The starting design is a nanobody (VHH) modelled against a bacterial endonuclease.

Target sequence: MSWSVYIILCSDDSLYTGISTDVERRFHQHQTGKGAKYFRSRQPQKIVFLDTGHCHSSAAQLEMQIKKMKRIDKARLISTRNTQVTEEK

Starting nanobody: QVQLQESGGGLVQPGGSLRLSCAASGLTSGLNFMSWYRQAPGKERELVATTNLASGSTQYADSVKGRFTISRDNAKNTVSLQMNSLKPEDTAVYYCNLESVRNNRLTNYWGQGTQVTVSS

Modelled complex:
Amino acid sequence: MSWSVYIILCSDDSLYTGISTDVERRFHQHQTGKGAKYFRSRQPQKIVFLDTGHCHSSAAQLEMQIKKMKRIDKARLISTRNTQVTEEK
Amino acid sequence: QVQLQESGGGLVQPGGSLRLSCAASGLTSGLNFMSWYRQAPGKERELVATTNLASGSTQYADSVKGRFTISRDNAKNTVSLQMNSLKPEDTAVYYCNLESVRNNRLTNYWGQGTQVTVSS
């Protein structure tokens, strides 16, 4: 079972970090009030980081590392692109 | 195939207004987010405004709140950016972006960019 680490930009400019085996379904849960308590007072706006292909333990480790980052370091992580991004121009 | 077509850039005086438009075709199922980014010379590309095509929720960079409005017409898969009270600091190339998340894969599609110049 492949786990993904994701970051969501929220309506209050905060960044939420999570892990899931199905990011589409998890995003829907957050949007509709069936997800994390964090989203009771704010809306998920978009996914800004996605790194897949983890086992559960490696996803959890990366999640913890990201949660400890200062905002500026999270922004750098996001801007240097995640591993599952394809650019079209 | 996803394609993005931008329009509406130009030269405007400070305090003026412009409306950018982006038409998307070839959208797939999954999560779809449309955004406007901008990039001034010598600076990194920055997010200006975003909307979730399913929920309609919106988000803006602090520097444009109250001045810019993102809106959408889902029947035409078109997103617009109404830019009011323009300042010289808003001068940049503005890019339409579609972020599609499907099958645990994130793909970004970018328009060609449209120049916005705010100068007296």

Numbering runs sequentially along each chain, not by an antibody scheme. In CDR1, L31 lies against the target helix bearing E24 and F27, and F33 spans target F27, Q45 and K46. Binder S35, Y37, T50 and E99 also gather around K46, with E99 forming a salt bridge. In CDR2, Q59 meets target L9, S11, D13 and Q45, while the end of CDR3 pairs backbone to backbone with the target's C-terminal stretch.

All structures and outcomes here reflect a computed view of the interface, not laboratory measurements. Each substitution is compared with the parent sequence, the best design up to that point.

## Trial 1: position 31

Changing L to R at position 31 in CDR1 ranks far lower. The leucine rests on target E24 and F27, whereas the arginine variant cannot be placed reliably. A charged group may be a poor replacement beside the aromatic ring, though there is no dependable structure to confirm this.

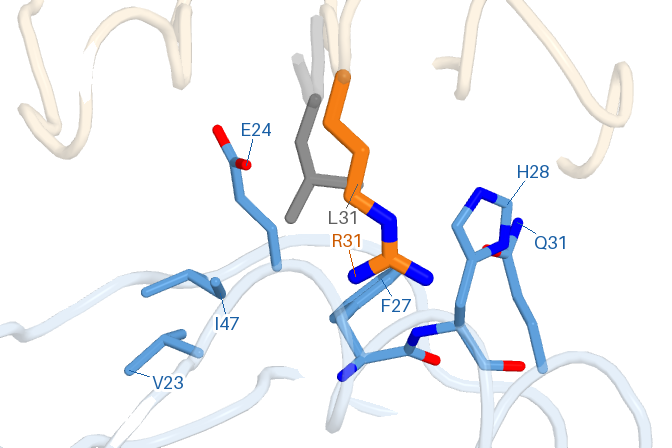
L to R at position 31, laid onto the parent's pose near target E24 and F27, with the old side chain gray, the new one orange and target residues blue. In every panel, a dashed line is a polar contact in that particular model; only those that persist from model to model count as bonds in the text.

## Trial 2: position 100

The calculation favors S to N at position 100 in CDR3, and the substitution joins the parent sequence. Neither residue touches the target consistently. Elsewhere, binder L106 loses backbone hydrogen bonds with target Q84 and T86, and binder W110 loses its bond to E87. The contacts do not explain the gain.

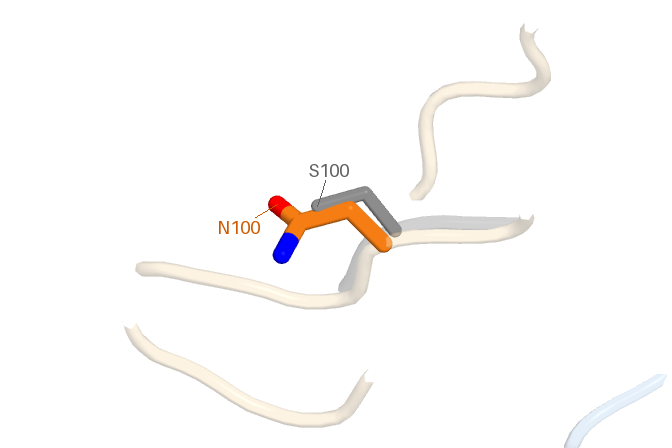
S to N at position 100, with no target residue near enough to be drawn.

## Trial 3: position 59

Q to L at position 59 in CDR2 is predicted to stabilize the complex and is carried forward. Glutamine lies against target L9, S11 and Q45 and hydrogen-bonds to D13 and the C10 backbone. Leucine gives up those bonds and sits against L9, D13 and Q45, suggesting that nonpolar packing is worth more here. Hydrogen bonds also return from binder N103 to target E24 and from binder W110 to target E87.

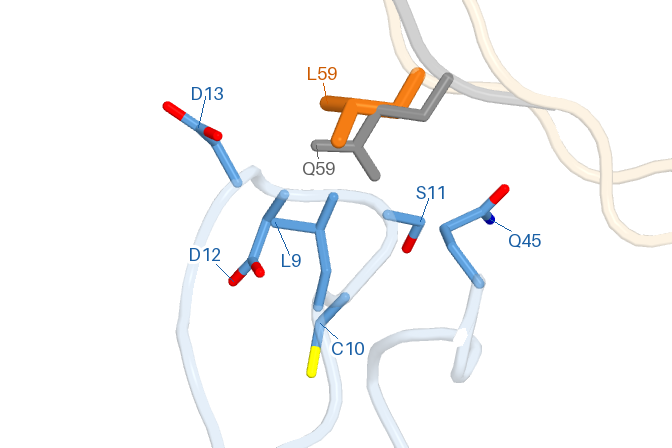
Q to L at position 59, with target L9, S11, D13 and Q45.

## Trial 4: position 107

With T to Y at position 107 in CDR3, the design ranks lower. Threonine contacts target T86, while tyrosine contacts E87 instead. Binder L106 leaves target V85, and binder N103 and N108 lose backbone hydrogen bonds to E24 and T86, respectively. The larger ring may disturb how CDR3 lines up with the target.

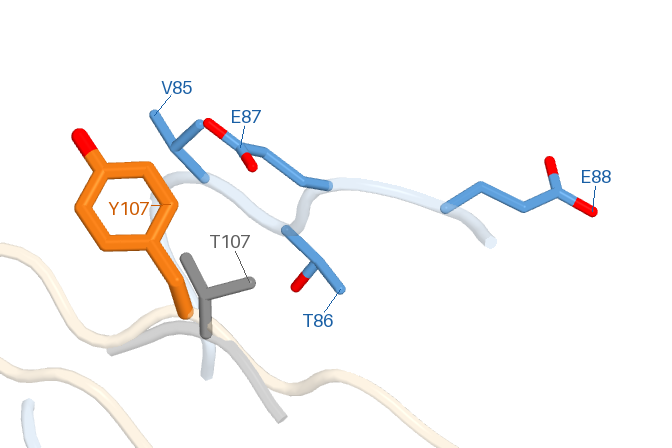
T to Y at position 107, beside target V85 through E88.

## Trial 5: position 106

L to R at position 106 in CDR3 is disfavored by the calculation. Leucine nestles among target I47, L50 and V85 and pairs with the T86 backbone. Arginine touches V48 and L50 and hydrogen-bonds to N82, but binder N108 and W110 lose their backbone pairing with target E88. The new polar bond apparently cannot make up for removing leucine from a hydrophobic patch.

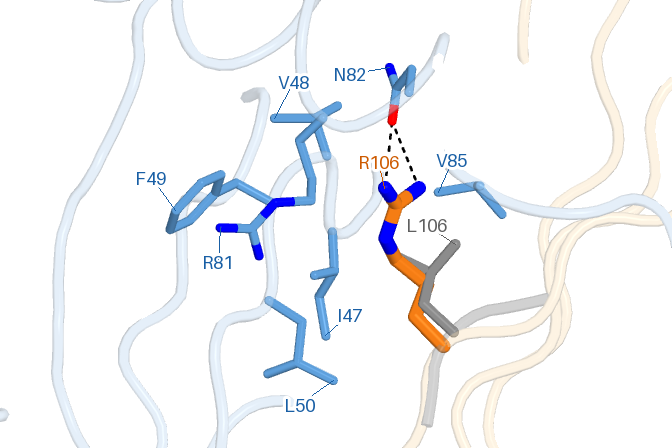
L to R at position 106, among target I47, V48, L50, N82 and V85.

## Trial 6: position 30

The substitution G to N at position 30 in CDR1 is predicted to destabilize the complex. Both residues only graze target E24, and binder T107 gains contact with target E88, so the contacts offer no clear cause. Glycine may allow a loop shape that a side chain makes less comfortable.

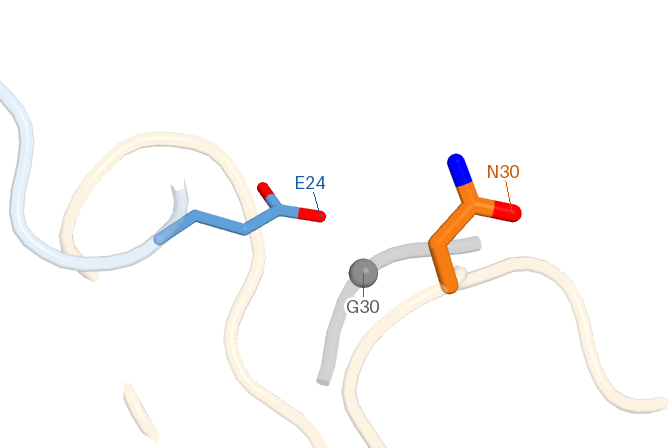
G to N at position 30, near target E24.

## Trial 7: position 108

N to Y at position 108 in CDR3 leaves the ranking essentially unchanged, and the parent sequence keeps asparagine. That residue pairs with the backbone of target T86 and E88 and hydrogen-bonds to E87. Tyrosine instead leans on target N82 and hydrogen-bonds to it, in what seems an even exchange.

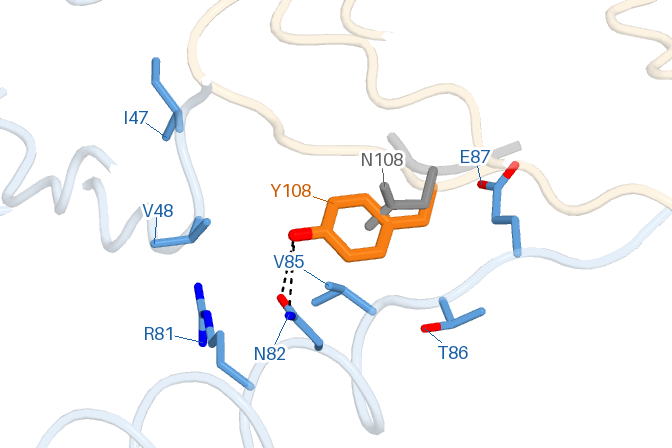
N to Y at position 108, with target N82, T86 and E87.

## Trial 8: position 31

The calculation strongly disfavors L to F at position 31. Phenylalanine keeps leucine's contacts with target E24 and F27 and also reaches H28. Across the interface, however, binder L106, T107 and N108 lose interactions with target V85, T86 and E88, respectively. Extra bulk against the helix may shift the nanobody enough to loosen CDR3.

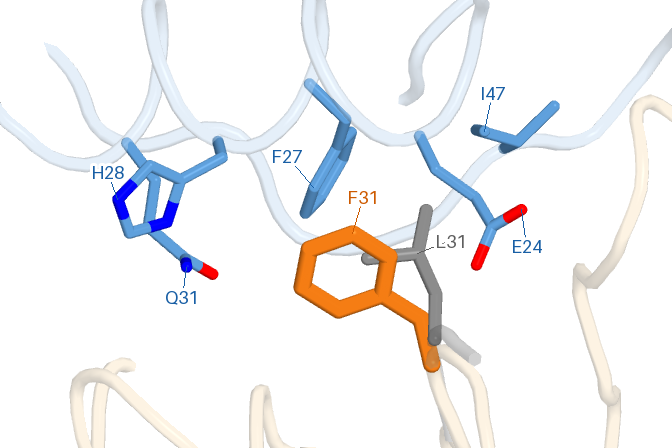
L to F at position 31, facing target E24, F27 and H28.

## Trial 9: position 33

F to L at position 33 in CDR1 ranks far below the parent sequence. Phenylalanine covers target F27, Q45 and K46, but leucine reaches only F27. The hydrogen bond from binder S35 to K46 disappears, as do CDR3 contacts with target E24 and T86. A flat ring appears better able to bridge the target's helix and strand.

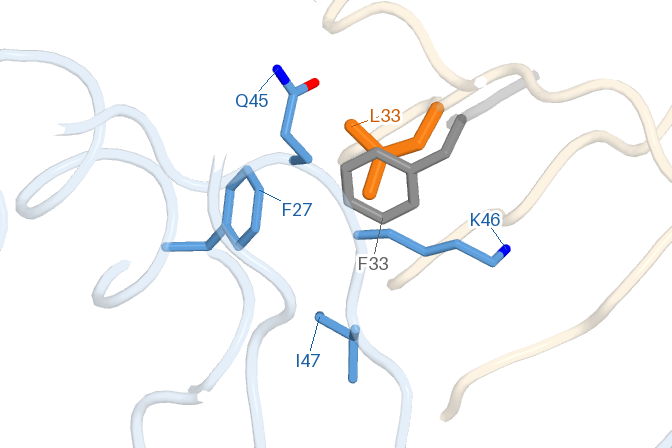
F to L at position 33, with target F27, Q45, K46 and I47.

## Trial 10: position 31

L to Y at position 31 is predicted to destabilize the complex greatly. No trustworthy arrangement emerges to compare with leucine's fit against target E24 and F27. Since arginine, phenylalanine and tyrosine all fare badly despite their different chemistry, size or shape is a likelier common cause than charge.

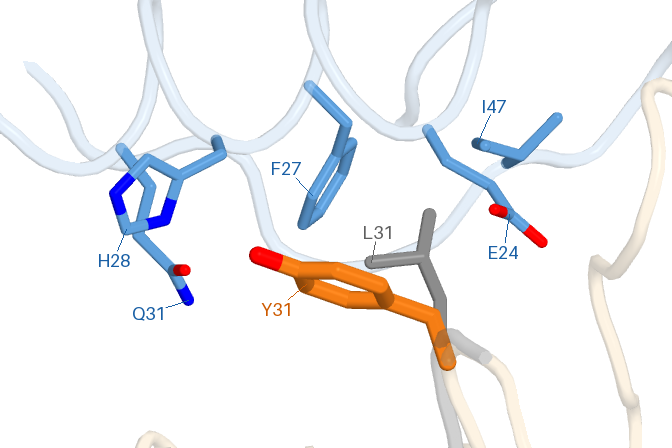
L to Y at position 31, near target E24, F27, H28 and Q31.

## Trial 11: position 30

After G to Y at position 30, the design ranks much lower. Tyrosine, like glycine, scarcely meets target E24, and binder F33 gains contact with target I47, which leaves the drop unexplained. Together with the asparagine result, it suggests that the loop needs glycine's small size or flexibility.

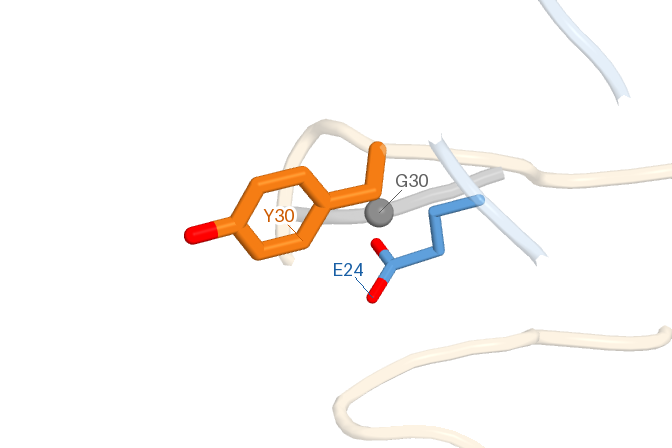
G to Y at position 30, beside target E24.

## Trial 12: position 33

F to H at position 33 ranks about level with the parent sequence and is not adopted. Histidine retains target F27 and K46 but lets go of Q45, which binder T50 and N52 now engage. Binder S35 again loses its bond to K46, so that loss alone is unlikely to explain the leucine result. The flat aromatic ring is probably what matters.

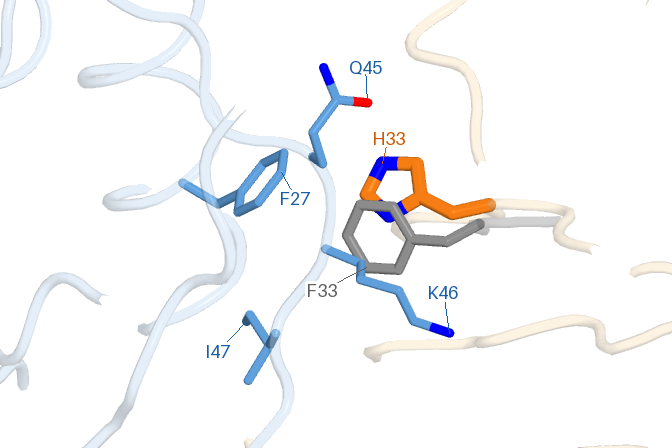
F to H at position 33, with target F27, Q45, K46 and I47.

## Trial 13: position 99

E to Y at position 99 in CDR3 is heavily disfavored by the calculation. In the current parent, glutamate hydrogen-bonds to the backbone of target I47 rather than forming its original salt bridge with K46. The tyrosine variant's placement is too uncertain to interpret, though a bulky ring could crowd this part of the interface.

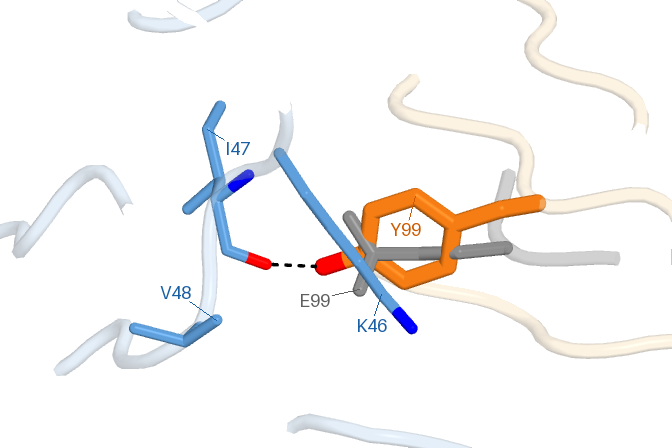
E to Y at position 99, near target K46, I47 and V48.

## Trial 14: position 59

The variant with L to R at position 59 ranks far lower. Leucine touches target L9, D13 and Q45, and with arginine the prediction settles on no reliable binding mode. Although D13 offers an opposite charge, the site seems to prefer a compact, uncharged side chain.

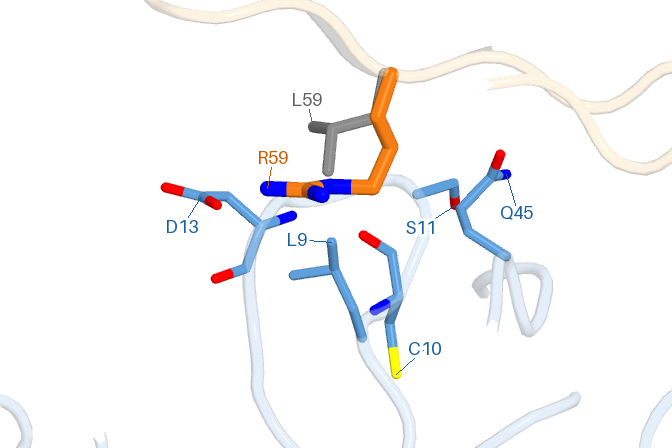
L to R at position 59, laid onto the parent's pose near target L9, D13 and Q45.

## Trial 15: position 50

T to H at position 50 in CDR2 is predicted to destabilize the complex. Threonine only brushes target Q45 and K46, while histidine presses against both and hydrogen-bonds to the Q45 backbone. Binder S35 loses its bond to K46, so the added contacts may come at the price of crowding the lysine's other partners.

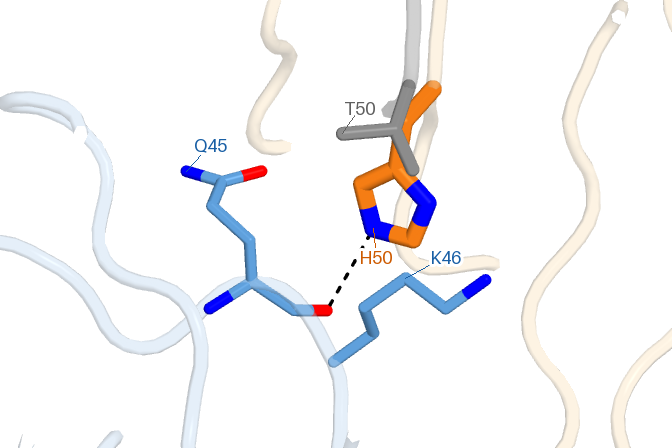
T to H at position 50, beside target Q45 and K46.

## Trial 16: position 99

E to T at position 99 ranks far higher and is kept. Glutamate's bond to the target I47 backbone gives way to a threonine that both touches and hydrogen-bonds to K46. Binder F33 gains target I47, and binder T50 and S57 add contacts with Q45, while some contacts with target D13, Q43 and V85 lapse. A short polar side chain plausibly lets the strand around K46 seat more closely than glutamate or tyrosine allows.

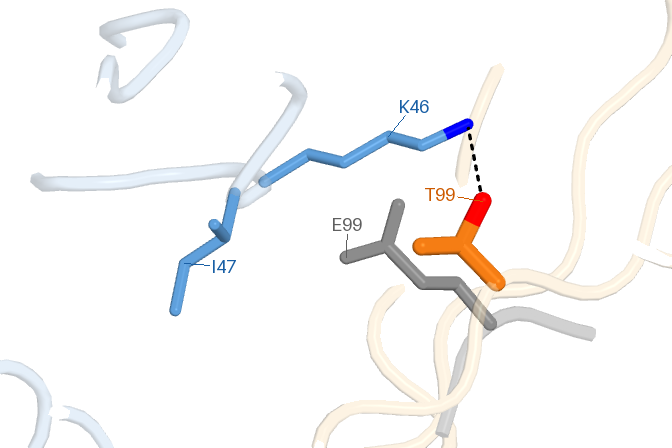
E to T at position 99, with target K46 and I47.

## The final design

The best design combines S to N at position 100, Q to L at position 59 and E to T at position 99. It ranks far higher than the start, and its interface is predicted with confidence.

Final nanobody: QVQLQESGGGLVQPGGSLRLSCAASGLTSGLNFMSWYRQAPGKERELVATTNLASGSTLYADSVKGRFTISRDNAKNTVSLQMNSLKPEDTAVYYCNLTNVRNNRLTNYWGQGTQVTVSS

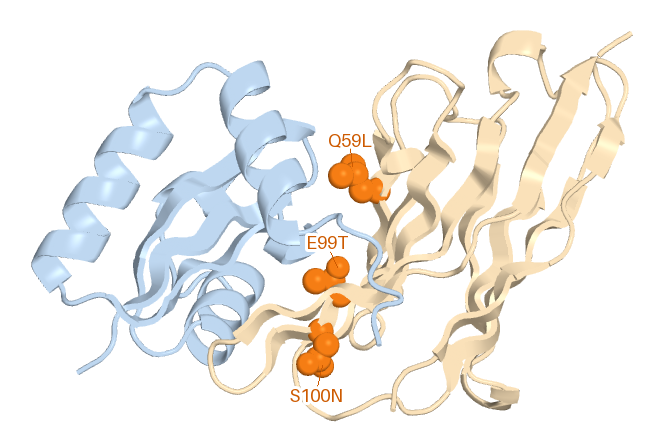
The whole final complex, with the target pale blue, the binder pale orange and side chains that differ from the start as orange spheres.

## What this target wants

The predictions favor an interface centered on target K46, surrounded by neutral hydrogen-bonding partners: binder S35, Y37, N97 and T99. At position 99, a small hydroxyl side chain is preferred even to a complementary charge. Nearby, they favor a flat ring at position 33 to span target F27 and K46, leucine at 31 against the helix, and leucine at 59 against target L9 and Q45.

In CDR3, leucine is preferred to arginine at position 106, where it finally covers target I47 through L50. Asparagine is favored over serine at 100 for no visible reason, and 108 accepts either asparagine or tyrosine. Backbone pairing with the target's C-terminal stretch is absent from the final interface, so it appears dispensable.

The calculation argues against replacing glycine at binder position 30, losing the ring at 33, placing arginine at 31, 59 or 106, and introducing rings at 31, 50, 99 or 107. As positions 31 and 50 show, a larger side chain can touch more of this target and still weaken predicted binding.